# Nanobody mutants against a Streptomyces LysR substrate-binding domain-containing protein

Target, a LysR substrate-binding domain-containing protein from Streptomyces: MAHMLAEDDQVVIRLAWWERAAARRGDVRVPLAAVRRVTVEPDWWRALRGIQESGICVPGALCLGTRRHQAGKDFAAIRPGRPVVCIELWSSTPFRLLAVSARDDVEAEAAAGLFRRVAPRIDASTPWRQPLPVPDESE

Starting nanobody (VHH), numbered sequentially along the chain: EVQLVESGGGLVQPGGSLTLSCAASGFTVSDNLMAWYRQAPGKKRELVAYIEPDGFPGYMKSVKGRFTISRDNAKNSVYLQMNSLRAEDTAVYYCAAMRPDKSRFYWGQGTLVTVSS

Here is the predicted structure of the unmutated complex.
């Protein structure tokens, strides 16, 4: 399955052979300097924005490819029931969001931690989405 | 010619087990996303489980831990092992195949599973 890695000062989304066929593209590469914020979204549907532009979206199974919305485009490789690593990008790139499912929470948090550590321009101004709006975390 | 033939449905008591089989012809199951869907009377067809070409499986929340999708590439077949069956699992179950370069499913005829005490 698709996975994210840091390589040559880039975020790389490495696609499996069948994902390349389904998305009709190779790996996704953006500069690490373009990374604005990295989060883990436990609710996979929240990472799906806009409408499918290219690739496939199998309801309940997999959404893979480029999605268009009013603010631009996202790349999605989302598998329902899995946490999603979300990389928000500064506006100088072809994508506003890269959203890739991890196998589990441990893998998702490890990947997010890596990108937060190595990306030189992380926006430190807020915890967007806040740790849980909800709340009201009436702890 | 693409064909998907399900078998193994039947009547089973709650808590029981059943194995569904899907024999495929006209394509190679390991080159496709293979899935099981189900449709209960009066409800929309819904995904139950899938297996990706590289073998990675997924399940809807209500069946995770009870159902297992598997694939036998030598027999060009896909299976759904259903354990701890509940009345709400009663439905017609469909095998489906989706080619990676298309956004179109091929469907089997369906096999009925009835869970009743």
């Amino acid at each position: 399955m698709a996975h994210m890695l840091a390589e040559d000062d880039q975020v790389v989304i490495r696609l499996a052979w069948w994902e390349r066929a389904a998305a009709r593209r190779g790996d996704v590469r953006v500069p690490l300097a373009a990374v604005r914020r990295v989060t883990v979204e436990p609710d996979w549907w929240r990472a799906l924005r806009g409408i499918q532009e290219s690739g496939i979206c199998v309801p309940g199974a997999l959404c893979l490819g480029t999605r268009r919305h009013q603010a631009g485009k996202d790349f999605a490789a989302i598998r329902p029931g899995r946490p999603v690593v979300c990389i928000e990008l500064w506006s100088s790139t072809p994508f506003r969001l890269l959203a890739v499912s991890a196998r589990d929470d441990v893998e998702a948090e490890a990947a997010a931690g890596l990108f937060r550590r190595v990306a030189p321009r992380i926006d430190a101004s807020t915890p967007w989405r806040q740790p849980l709006p909800v709340p009201d975390e009436s702890e | 010619e693409v064909q998907l033939v399900e078998s193994g449905g039947g009547l089973v008591q709650p808590g029981g087990s059943l194995t569904l089989s899907c024999a495929a012809s006209g394509f190679t199951v390991s080159d496709n996303l293979m899935a099981w869907y189900r449709q209960a009377p009066g409800k929309k067809r819904e995904l139950v489980a899938y297996i990706e070409p590289d073998g990675f499986p997924g399940y809807m929340k209500s069946v995770k831990g009870r159902f297992t999708i598997s694939r036998d590439n030598a027999k060009n077949s896909v299976y759904l092992q259903m354990n701890s069956l509940r009345a709400e699992d009663t439905a017609v179950y469909y095998c489906a195949a989706m080619r990676p370069d298309k956004s179109r499913f091929y469907w089997g005829q369906g096999t009925l599973v009835t869970v009743s005490s």

All structures and binding effects described here were computed, not measured.

1. The nanobody replacement S103->L, in CDR3, was predicted to be neutral, so the starting design remained the reference, the best design so far. Serine had only grazed target I56, whereas leucine packed against target A22 and I56. Nanobody Y37 also gained a hydrogen bond to the backbone of target P59, but the added contacts brought no net advantage.

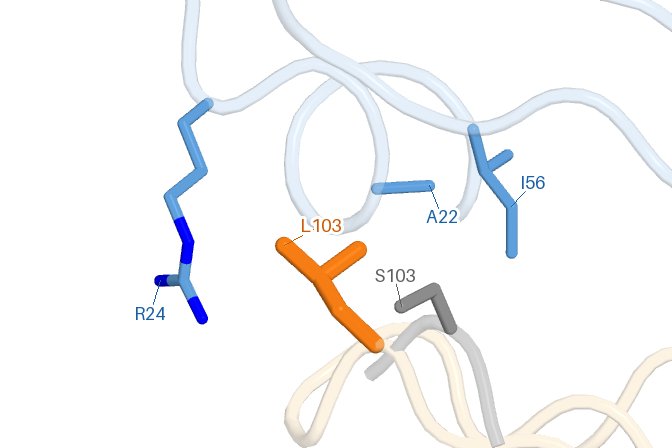
S103->L beside target A22, R24 and I56, with the old side chain in gray, the new one in orange and target residues in blue. In every panel, a dashed line is a polar contact in that particular model; a bond that most other predictions lack is treated as absent in the text.

2. With S30->I in CDR1, computed binding stayed about level. Serine had brushed target W17, and isoleucine found no lasting partner, which suggested that the extra hydrophobic bulk lay outside the interface. Elsewhere, nanobody M98 picked up a contact with target V58. The replacement was not kept.

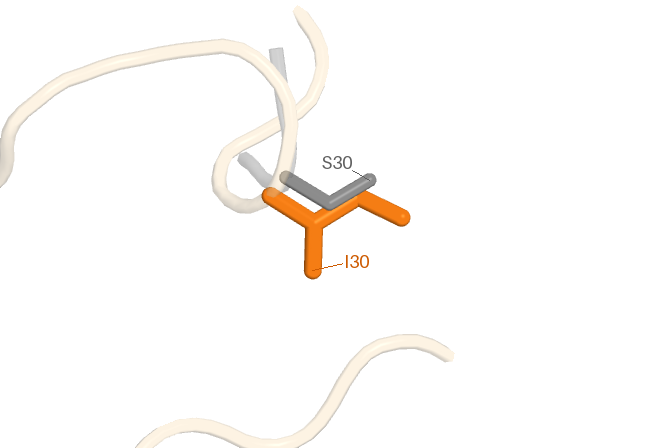
S30->I, with no target residue near enough to be drawn.

3. E52->L in CDR2 was predicted to be strongly deleterious and was dropped. Glutamate had rested against target W18 and formed a salt bridge with target R79, although it also lay near the negatively charged target E19. The mutant could not be placed reliably on the target. Losing the salt bridge probably cost more than any relief from charge repulsion could return.

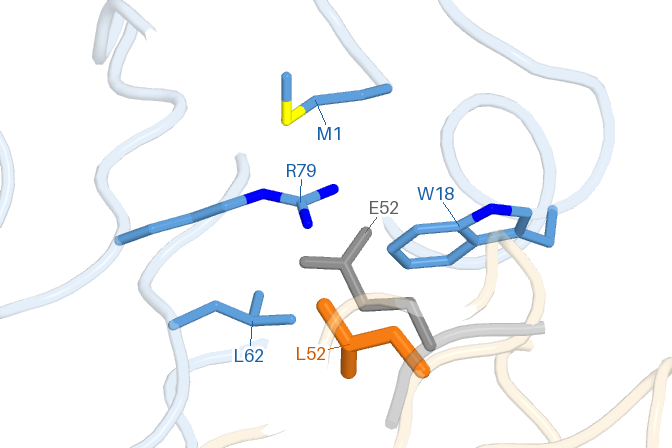
E52->L with target M1, W18, L62 and R79.

4. Combining L33->I in CDR1 with P53->N in CDR2 sent computed binding sharply down. L33 had made marginal contact with target L62, and the P53 ring had lain against target W18. No dependable model of the mutant complex emerged. Asparagine may have given up both the packing and the rigidity of proline, but its effect could not be separated from that of isoleucine. Neither replacement was retained.

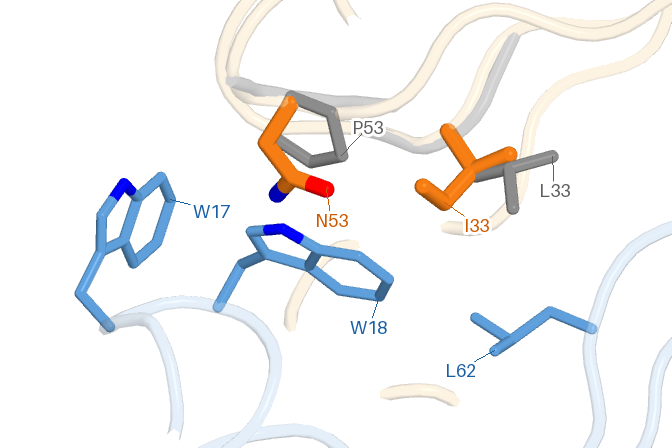
L33->I and P53->N, overlaid on the reference pose, with target W17, W18 and L62.

5. The CDR1 mutant S30->T showed essentially no change in computed binding, and the reference stood. Threonine kept the hydroxyl and added a methyl group, and like serine it only skimmed target W17. Together with the isoleucine mutant, this pointed to position 30 as a tolerant site on the rim.

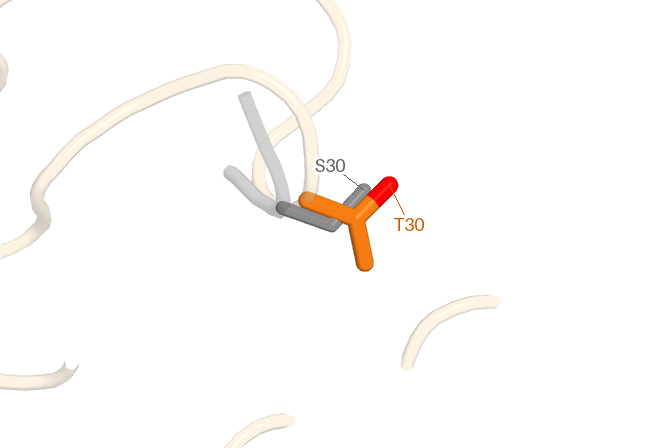
S30->T, with no target residue within drawing range.

6. The CDR2 pair D54->Y and F56->V was predicted to be highly deleterious and was set aside. Aspartate had hydrogen-bonded to the backbone of target M1, while phenylalanine had packed against target M1, R82 and R103. The mutant's binding mode was uncertain. Tyrosine might have been too bulky for the aspartate site, or valine too short to replace the ring, and the pair did not distinguish these explanations.

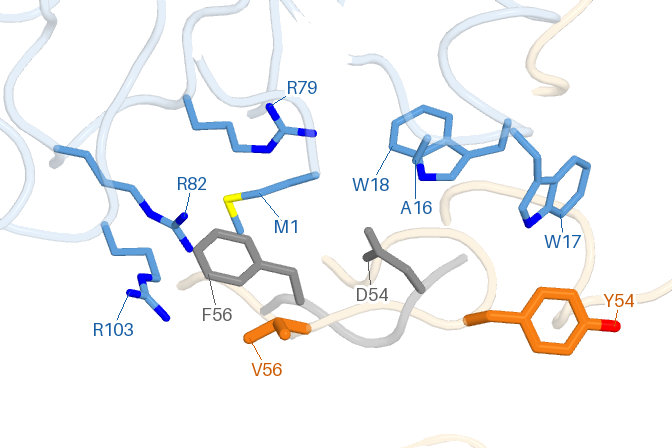
D54->Y and F56->V among target residues including M1, W18, R79, R82 and R103.

7. F56->M in CDR2 left computed binding about where it was. Methionine preserved the contact with target M1 but gave up those with target R82 and R103. The aromatic ring and its packing against these arginines therefore seemed dispensable, at least when a long hydrophobic side chain took its place. The reference kept phenylalanine.

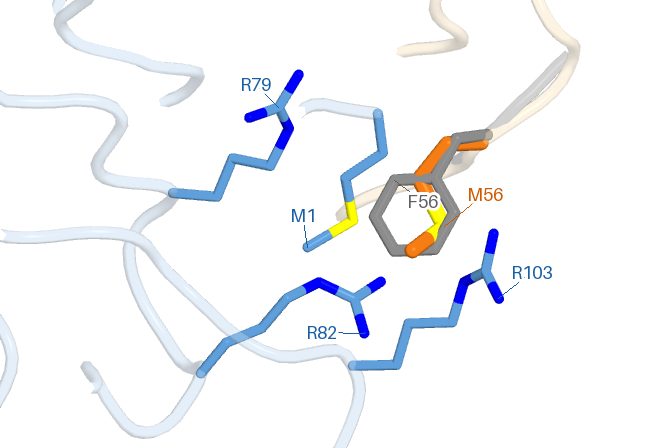
F56->M with target M1, R79, R82 and R103.

8. Computed binding fell steeply with P53->I in CDR2, which was rejected. Proline had sat against target W18, and the isoleucine mutant had no well-defined position on the target. Hydrophobicity alone was apparently insufficient. As asparagine had also been part of an unfavorable mutant, the site probably relied on proline's compact ring or its restraint of the loop backbone.

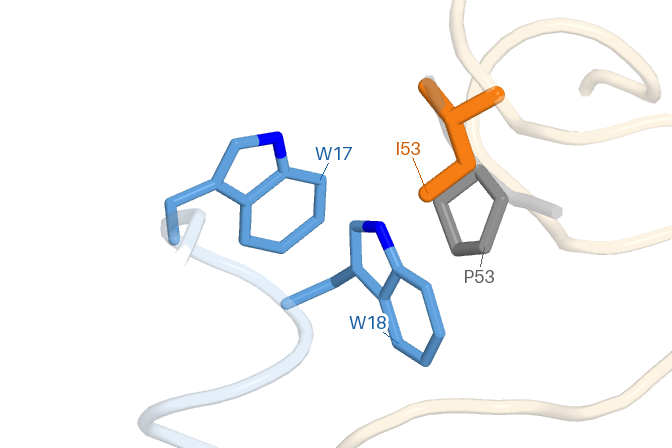
P53->I next to target W17 and W18.

9. E52->F in CDR2 was predicted to be deleterious, though less severely than leucine at the same position. An aromatic ring could in principle have replaced glutamate's packing against target W18, but not its salt bridge to target R79. The mutant complex was too uncertain to show what the ring actually did. Glutamate stayed in the reference.

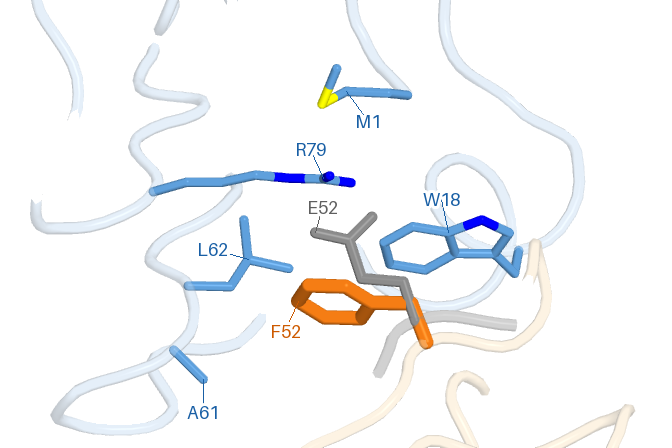
E52->F with target M1, W18, A61, L62 and R79.

10. When Y50->V and E52->M were made together in CDR2, computed binding went far down. Tyrosine had packed against target A61 and hydrogen-bonded to its backbone, and glutamate had paired with target R79. Neither nonpolar replacement could supply those polar interactions, and no convincing pose was obtained. The loss of glutamate might have sufficed, so the cost of losing tyrosine remained unknown. Both replacements were discarded.

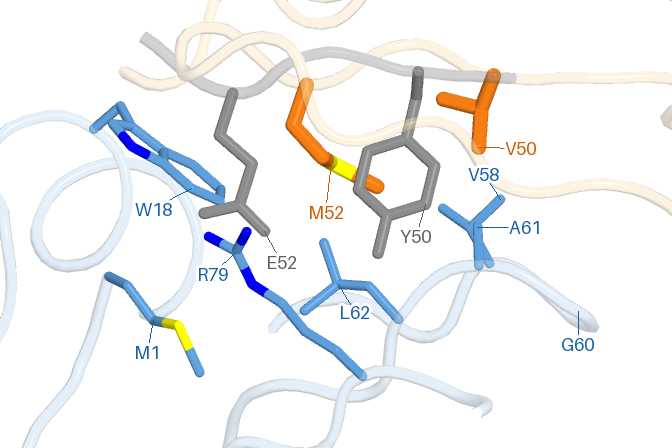
Y50->V and E52->M among target residues including W18, G60, A61 and R79.

11. The CDR3 replacement M98->R was predicted to be severely deleterious and was not adopted. Methionine had leaned on target I56, in a hydrophobic stretch of strand that also included target V58. The arginine mutant gave no trustworthy contacts to inspect, but burying a charged group against this nonpolar surface would plausibly have been costly.

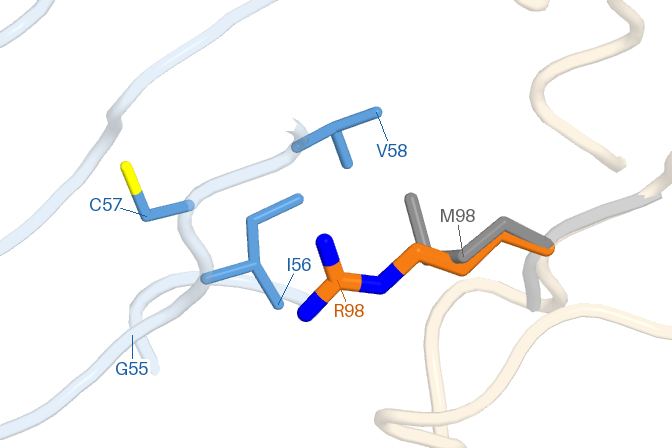
M98->R, overlaid on the reference pose, with target G55, I56, C57 and V58.

12. For R99->L in CDR3, computed binding went down, leaving the reference unchanged. Arginine had made no persistent contact with the target, and the mutant's placement was unresolved, so the contacts did not explain the result. An indirect effect on the shape of CDR3 was one possibility.

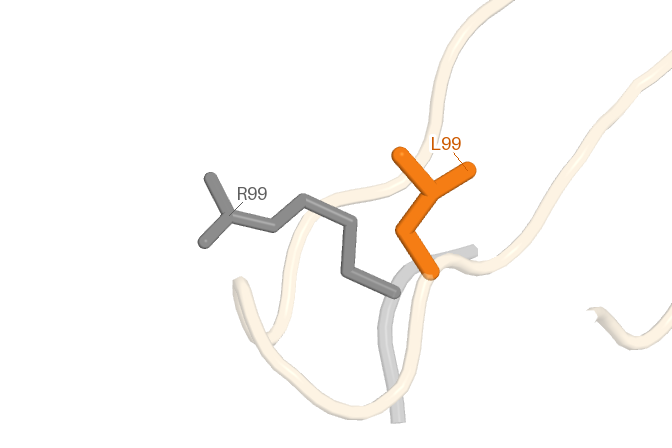
R99->L, with no target residue close enough to appear.

13. P57->T in CDR2 was predicted to be beneficial, and this mutant became the reference. The proline backbone had hydrogen-bonded to target R82, which threonine only grazed. Elsewhere, nanobody Y37 gained a hydrogen bond to the backbone of target P59, and nanobody M98 reached target V58. Each of those contacts had appeared separately in a neutral mutant, so neither clearly accounted for the gain. Removing proline's backbone constraint may have let the nanobody settle more favorably.

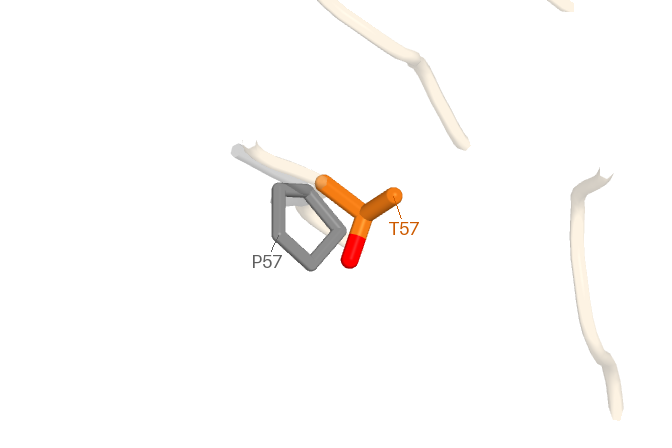
P57->T, with no target residue near enough to be shown.

14. Computed binding went up with P100->F in CDR3, which joined T57 in the reference. In the preceding reference, proline had packed only against target A22, whereas phenylalanine spanned target W18, A22 and I56. The larger ring probably filled hydrophobic space between the target's helix and strand. Nanobody S103 also gained a hydrogen bond to target R24, nanobody E52 was no longer close to the like charge of target E19, and nanobody F105 lost a contact with target P59.

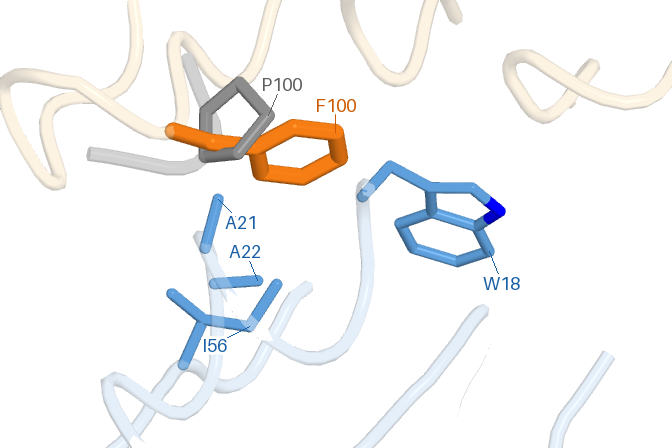
P100->F with target W18, A21, A22 and I56.

15. A mutant carrying E52->W in CDR2 and F100->W in CDR3 was predicted to be strongly deleterious and was not carried forward. Glutamate had engaged target W18 and R79, and phenylalanine had covered target W18, A22 and I56. With both tryptophans present, the complex could not be modelled with confidence. The missing salt bridge was again a likely cause, leaving open whether position 100 could accommodate tryptophan.

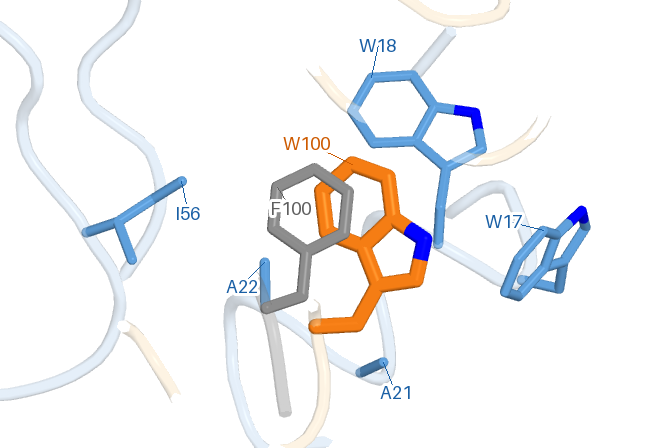
F100->W with target W17, W18, A21, A22 and I56.

16. Together, K102->T and S103->L in CDR3 raised computed binding, and both entered the reference. Lysine had made glancing contact with target R24, and threonine had no steady partner. Leucine exchanged serine's hydrogen bond to target R24 for packing against target A22 and I56. Nanobody F100 gained a backbone-to-backbone hydrogen bond with target A22, and nanobody E52 switched from packing against target W18 to hydrogen-bonding with it. Nanobody Y37 lost its bond to target P59, and nanobody M98 its contact with target I56. Since S103->L alone had been neutral in the starting design, the gain could have come from T102, from the pair, or from leucine in the presence of T57 and F100.

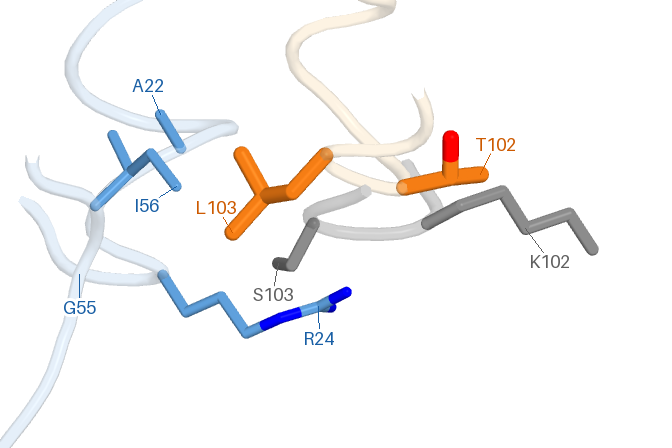
K102->T and S103->L with target A22, R24, G55 and I56.

17. With E52->F and P53->A in CDR2, computed binding dropped by a wide margin, and the reference was retained. Glutamate had provided a hydrogen bond to target W18 and the salt bridge to target R79, while proline had nestled against target W17 and W18. The mutant adopted no reliable pose. The outcome agreed with the single replacements at both positions, although each one's share here was unknown.

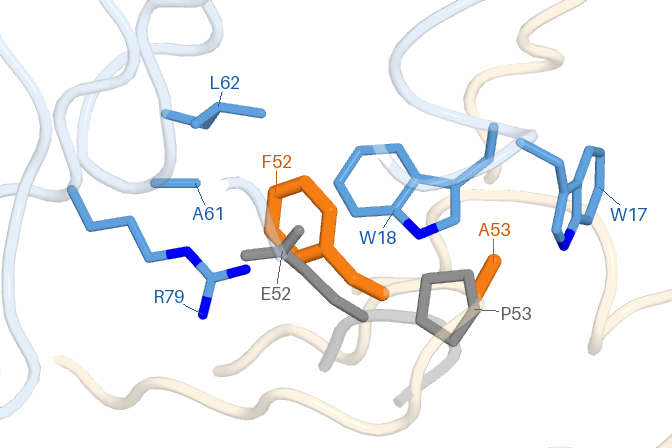
E52->F and P53->A with target W17, W18, A61, L62 and R79.

The best design overall was mutant 16, which carried P57->T, P100->F, K102->T and S103->L. Its computed binding was far above that of the starting nanobody, and its interface was predicted with confidence.

Final nanobody: EVQLVESGGGLVQPGGSLTLSCAASGFTVSDNLMAWYRQAPGKKRELVAYIEPDGFTGYMKSVKGRFTISRDNAKNSVYLQMNSLRAEDTAVYYCAAMRFDTLRFYWGQGTLVTVSS

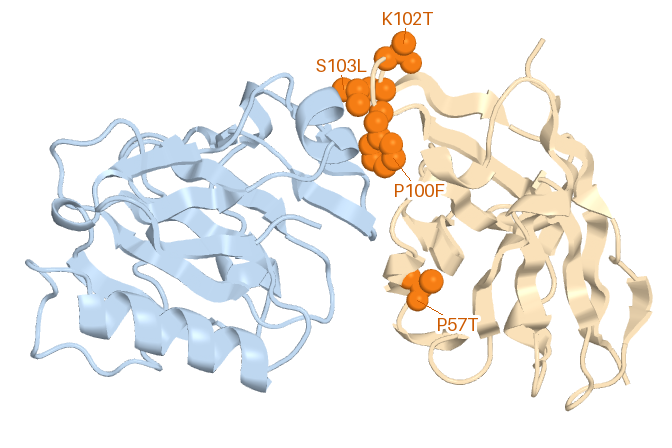
The whole final complex, with the target in pale blue, the nanobody in pale orange and the side chains that differ from the start as orange spheres.

Against this target, the predictions favored a CDR2 with glutamate at position 52, paired with target R79 and hydrogen-bonded to target W18, and proline at 53 against target W17 and W18. Nanobody Y50 and D54 bonded to the target backbone at A61 and M1, respectively, although neither was replaced alone. Position 56 accepted phenylalanine or methionine against target M1, and threonine was preferred to proline at 57.

In CDR3, the predictions favored hydrophobic coverage, with phenylalanine at 100 against target W18 and A22, and leucine at 103, accompanied by threonine at 102, against target A22 and I56. The backbones of nanobody F100 and D101 added hydrogen bonds to target A22 and R24. Around these, nanobody L33 and F105 met target V58, nanobody D31 met target W17, and framework L47 lay against target G60 and A61.

The changes to avoid, according to the predictions, were hydrophobic or aromatic residues at nanobody position 52, loss of proline at 53, tyrosine at 54 combined with valine at 56, arginine at 98 and leucine at 99. Enlarging the side chain at rim position 30 offered no predicted benefit.